# Designing a nanobody against MlaA

The target is the putative phospholipid-binding lipoprotein MlaA from Burkholderiales.

Target sequence: MNASFLSLAIVRKGARIVVGLALPLALAACATGPNADPRDPLEPYNRTVFKFNDAVDRAVLKPVAKGYVNTVPDPVRTSVSNFFGNLSDMWSTVNNLLQLKGQDTVESALRVTTNTVFGFGGLFDVATAMGIPRHKQDFGLTLGRWGVSPGPYFVLPLLGPSTIRDTAALPVDMLGSPIGQINDIPWRNGLTVGRVIDTRATLLPATDLLDQAALDKYLLARDAFLQLRTGGKREENYDNTDYSAEPAAAPAAPQPAQPAGPAQ

Starting nanobody, numbered sequentially along the chain: QVQLQESGGGLVQAGGSLRLSCAASGSIDSILATGWYRQAPGKQRELLASILKSGATDYADSVKDRFTISRDNAKNTVYLQINSLKPEDTAVYYCNSLDALGEPDFSTYWGQGTQVTVSS

Modelled complex:
């Protein structure tokens, strides 16, 4: 069995498990109460999964990320983040093209080309220094551009905040990601773990602030995700808005969430 | 980016009520949450109540039955209604906004505080 068939089978199996678990739980759990939100009809399920994710984060991911920050110098961590950002820009270029955003596609392609060639494979973010703006995109946002509404807020086990649309788009994002194209399982899994640790490490100041500011961590985390996903343009607005923020990296977004920010 | 101005504090008899106001100005579209804190002399600042951009509210267990937080979107003002005041509620009350436009960070902004004094 070659690596291409194995990679596709793993993605399809993962997608079936997620859909199979999510659908029955969604039908059994509907939000009620004084803080009920139309964007979050699955609140009882989402809170339970959030508690699980929070417990795993406190026990494993946060301590590992703190160890990474404490042992690895900041310039090295910045280069690691730039490398993964460059990989993300590759997928963003494809999604900008699928959305028929000509300027955003060219600028994203220029970022990838510039940072790969003059940034030594993406270790240095030369494109930002040259004033080339980042246009983060993923397949969930591409579906939004094509008219698919996000649907209900949906927390994935271990993967974190999402929506029904974005969860359904996840297999495409996994296959389209440059890491997802790697056939060597140890190399692919190693880069995936490295990306997760780096992402969590860049989020340490933000999540610490949220923990201090939250009476209800779930509600604050939900509203933060939805605002970053939509770019903060419209109050209480989680709909088909076409923002460039990436949901898998929402807490680690490297630029202001709004498309009209400093990059213009 | 965000300026907060508290008002409504003062001297009040035990059992009385006050309504604190926190008026926000500046880049307010990015505010995720507004919270009310208090700091008694010699004590640490504690979070009492918060209201999210979505309208969801939450309260610390110590004040849950007596305090009510609300928001007037037309005036960009968050209110804290403080009822059944006790002498231990005497503190400086601060409002705080949590802003989601910091990359990749969130930012906080504090008001200058308003004194609430409860006499027995």

All structures and effects on binding here are a model's predictions, not measurements.

## The CDR loops and the target's helical face

Trial 1 makes the binder substitutions L32->N/L101->F/E103->I. According to the prediction, this variant binds much worse than the template, meaning the best design so far. In the template, L32 rests against the target's D223 and A224, E103 meets its Q255, and L101 grazes its Q258. The variant has no reliable pose, so its contacts are unknown. Polar asparagine may be a poor replacement for L32, but no substitution is isolated.

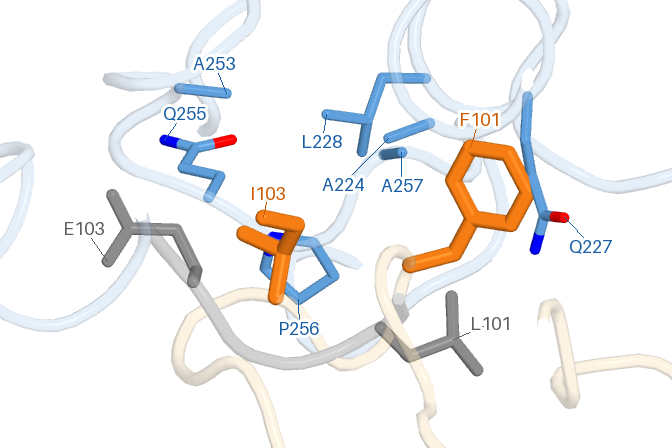
E103->I/L101->F laid onto the earlier design's pose near target Q227, L228 and Q255, with old side chains gray, new ones orange and target residues blue. The close-ups each come from a single predicted structure, whose polar contacts are dashed; the text goes by what most predictions agree on, which may be fewer bonds.

In trial 2, L52->P/P104->K, the modelled binder seems about as strong as the template, which stays. In CDR2, L52 lies against the target's L219, L220 and D223, whereas proline only brushes D223. In CDR3, K104 reaches further than proline, hydrogen bonding to the target's T202 and leaning on its L203. The gain may offset the loss.

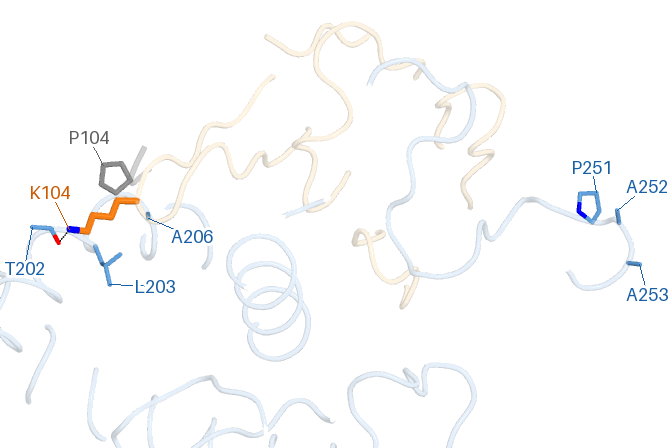
P104->K beside target T202, L203 and A206.

With D29->R/A56->G/Y59->I in trial 3, the predicted interaction is greatly weakened. Removing the methyl group of A56 loosens its packing on the target's N35. Position 29 trades a faint contact with the target's Q227 for one with its Y243, and position 59 still skims its L215. The pose shifts, but these small changes hardly explain so large a drop.

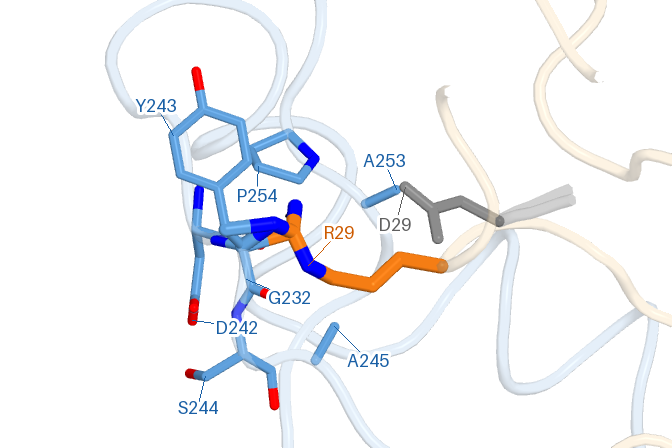
D29->R near target D242, Y243 and S244.

Trial 4, L52->Q/L98->Q/P104->A, is predicted to bind far worse than the template. No dependable pose emerges. Both replaced leucines contact the target's L220, with L52 also covering its L219 and L98, in CDR3, its L209. Glutamine is costly to bury without hydrogen bond partners, so it plausibly suits this greasy surface poorly.

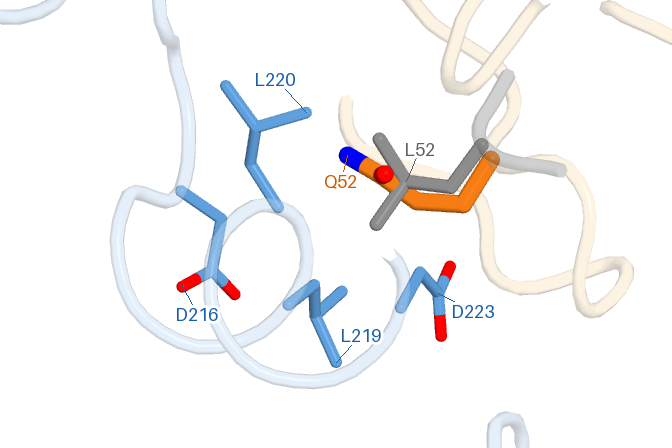
L52->Q beside target L219, L220 and D223.

## CDR3 and the surface from L203 to L228

The S30->T/F106->L variant of trial 5 is, as modelled, a much weaker binder. The ring of F106 spans the target's A206, L210, A224 and L228, while leucine keeps only A206. Position 30 loses its backbone hydrogen bond to the target's Q227, and the shifted pose separates the binder's L98 from the target's L209. Leucine is hydrophobic too, so the inference is that this site needs the ring's breadth.

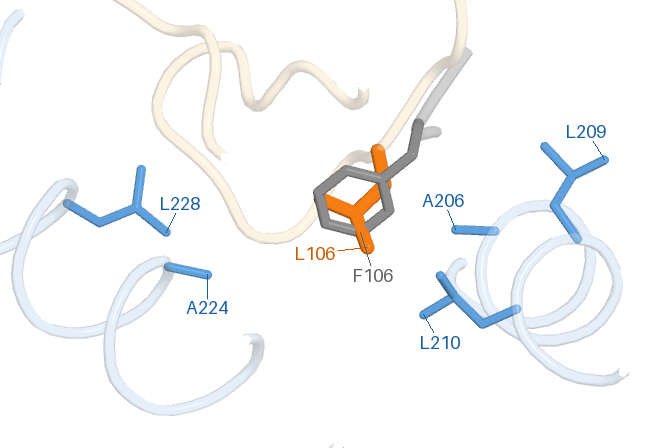
F106->L among target A206, L210, A224 and L228.

In trial 6, L52->I/D105->Y, the computed interaction is weakened. Isoleucine, which branches closer to the backbone, keeps the target's L219 and D223 but misses its L220. Y105 settles on the target's L203, where aspartate has no stable partner. Since proline at 52 gives up more packing in trial 2 without a net penalty, the lost L220 contact is an incomplete explanation.

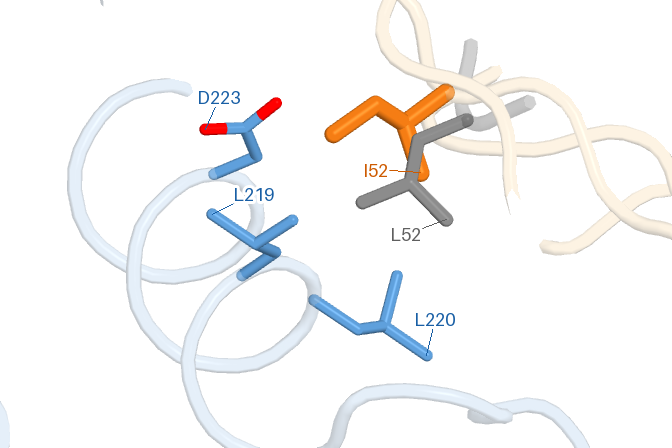
L52->I beside target L219, L220 and D223.

For trial 7, S30->N/A100->L/D105->E, the prediction is better binding, and the variant becomes the template. A100 reaches only the target's Q227, whereas leucine also covers its L228. N30 lacks the backbone hydrogen bond to Q227, and E105, like the aspartate before it, has no steady contact. The extra nonpolar packing is the likeliest benefit, though it is not tested alone.

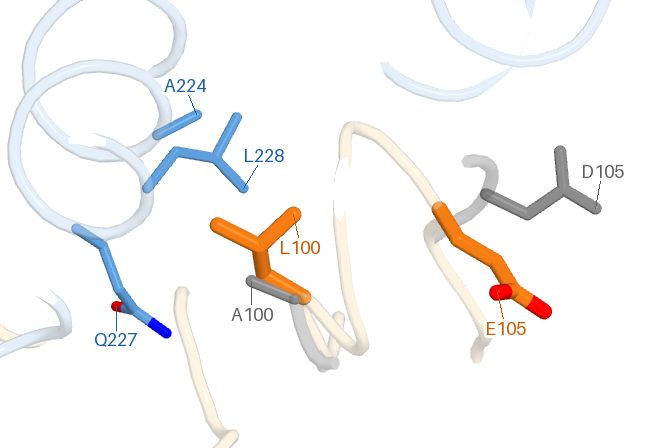
A100->L/D105->E, with the old binder laid onto the new pose, near target A224, Q227 and L228.

Modelled with the target, trial 8's G26->K/E103->I/P104->K variant seems no different in strength, and the template is kept. E103 now forms a salt bridge with the target's K136, which isoleucine exchanges for glancing contacts around the target's L203 and L228. K104 again hydrogen bonds to the target's T202, the binder's F106 slips off the target's A224, and position 26 stays clear of the interface. Gains and losses may cancel.

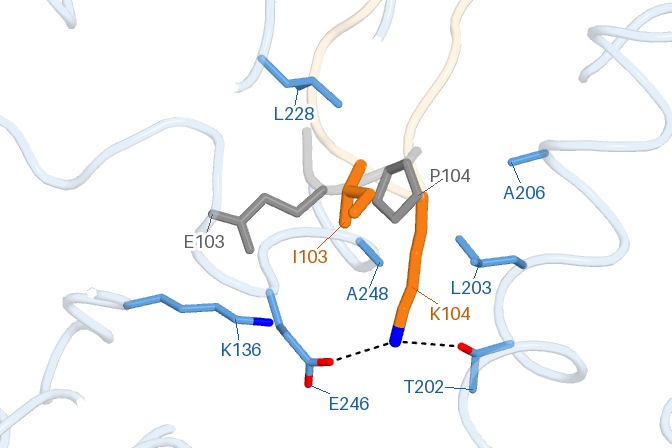
P104->K/E103->I near target K136, T202, L203 and L228.

With P104->G alone in trial 9, the predicted interaction is strengthened, and this substitution is carried forward. Proline presses on the target's L203, while glycine only grazes L203 and A206, so added contact cannot explain the gain. Glycine permits backbone angles that other residues disfavor, which may let CDR3 settle more comfortably.

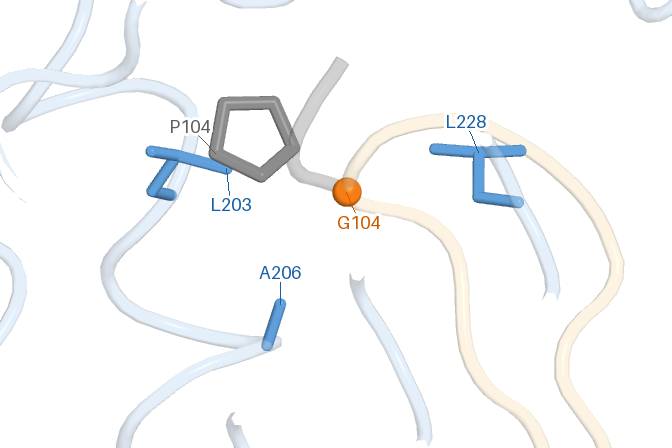
P104->G near target L203, A206 and L228.

Trial 10, L98->G/L100->I/G102->Q, is expected to bind far worse than the template. Without a side chain, position 98 leaves the target's L209 and L220, and the binder's T108 also loses L209. I100 holds the target's A224 and L228 but drops its Q227, and Q102 finds no lasting partner. Together with trial 4, this suggests that position 98 needs nonpolar bulk.

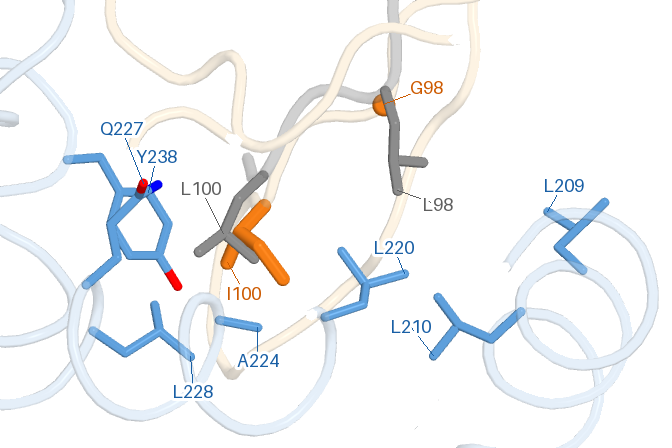
L100->I/L98->G near target L209, L220, A224 and L228.

## CDR1 and CDR2 around N35, A213 and D223

In trial 11, the S50->F/S54->K/A56->N variant appears in the model to be a far weaker binder. Its pose is too uncertain to interpret. In the template, S54 hydrogen bonds to the target's D223, A56 sits against its N35, and S50 lightly touches its L215. All these small CDR2 residues become larger, so crowding is possible. Even lysine, opposite in charge to D223, does not rescue the combination.

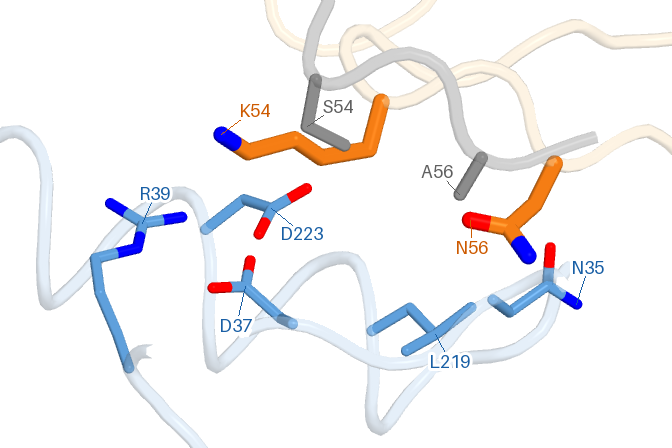
S54->K/A56->N near target N35, D37, R39 and D223.

With S54->I/Y59->P in trial 12, the computed interaction is sharply weakened. Isoleucine cannot supply serine's hydrogen bond to the target's D223, and instead puts a nonpolar group against D223 and E235, both acidic. Position 59 keeps its faint contact with the target's L215, but proline could distort the binder's strand there. Either substitution may be responsible.

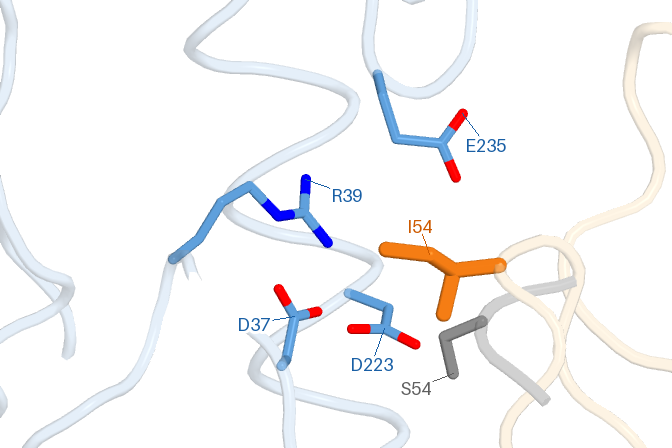
S54->I near target R39, D223 and E235.

According to the prediction, trial 13's S50->R/Y59->M variant binds much like the template, which is retained. Where serine only skims the target's L215, arginine reaches its A213 and hydrogen bonds to the backbone. M59 remains marginal to the interface, like the tyrosine. Position 50 can apparently hold a long, flexible side chain, but a new hydrogen bond does not guarantee a net gain.

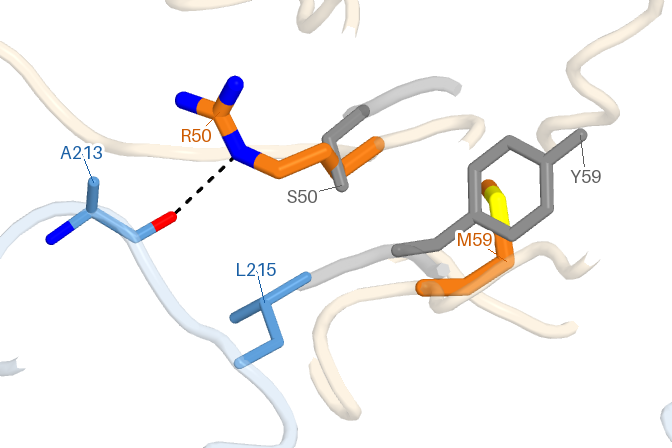
S50->R/Y59->M beside target A213 and L215.

The A33->Q/K53->R variant of trial 14 is modelled as a stronger binder and becomes the template. In CDR1, A33 hardly reaches the target's L220. Glutamine lies against that leucine and hydrogen bonds to the backbone of the target's A213, so both its carbon chain and its amide find partners. As the pose shifts, the binder's N30 gains a backbone hydrogen bond to the target's Q227, which R53, like lysine, only brushes. Q33 is the more likely contributor, though it is not isolated.

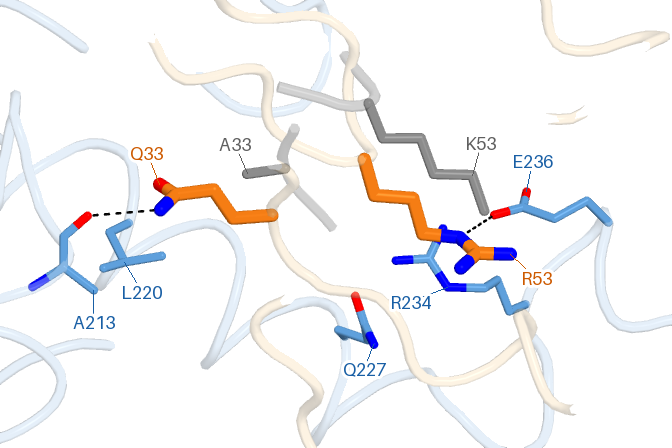
A33->Q/K53->R near target A213, L220 and Q227.

In trial 15, G55->L/Y59->F/L100->M, the predicted interaction is preserved, and the template stands. Methionine covers the target's A224, Q227 and L228 just as leucine does, suggesting that either fits. L55 and F59 only graze the target's N35 and L215, respectively. The binder's L98 gains contact with the target's L210, while its N30 loses the hydrogen bond to Q227.

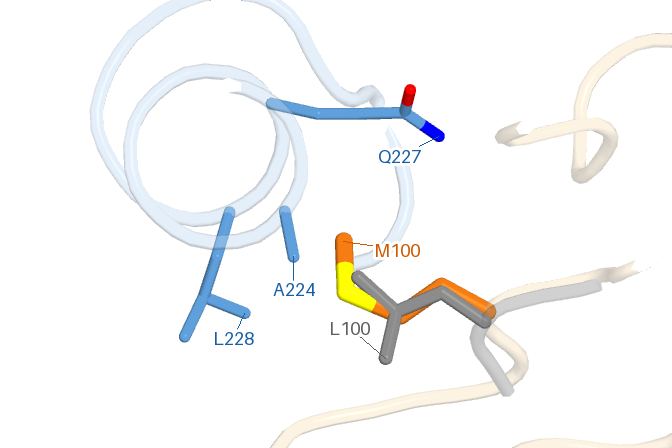
L100->M, with the old binder laid onto the new pose, beside target A224, Q227 and L228.

## The interface as a whole

The best design comes from trial 14 and carries S30->N/A33->Q/K53->R/A100->L/P104->G/D105->E. It is predicted to bind far better than the start, with a confidently modelled interface.

Final sequence: QVQLQESGGGLVQAGGSLRLSCAASGSIDNILQTGWYRQAPGKQRELLASILRSGATDYADSVKDRFTISRDNAKNTVYLQINSLKPEDTAVYYCNSLDLLGEGEFSTYWGQGTQVTVSS

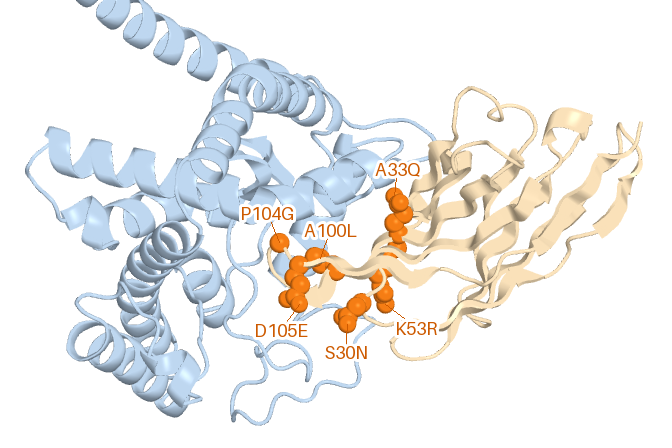
The final complex, with the target pale blue, the binder pale orange and side chains that differ from the start as orange spheres.

The predictions favor broad nonpolar coverage of the target's helices. That means phenylalanine at binder position 106 over A206, L210 and A224, leucine at 98 over L209 and L220, and leucine or methionine at 100 over A224, Q227 and L228. The binder's L32 and L52 extend this coverage around the target's L220 and D223, while its L47 meets the target's L215. Glycine is preferred at 104, the only substitution tested alone.

Around this core, the predictions favor polar groups with definite partners: the binder's Q33 with the target's A213 backbone, S54 with the target's D223, and the backbones of N30 and T57 with the target's Q227 and N35. Alanine at 56 also fits against N35. The binder's E103 pairs with the target's K136, although that salt bridge appears replaceable.

The models argue against shrinking position 98 or 106, making 32 or 98 polar, replacing S54 with a bulky residue, or exchanging A56 for glycine or asparagine. Each of these warnings comes from combined substitutions, so it identifies a likely cause rather than a proven one.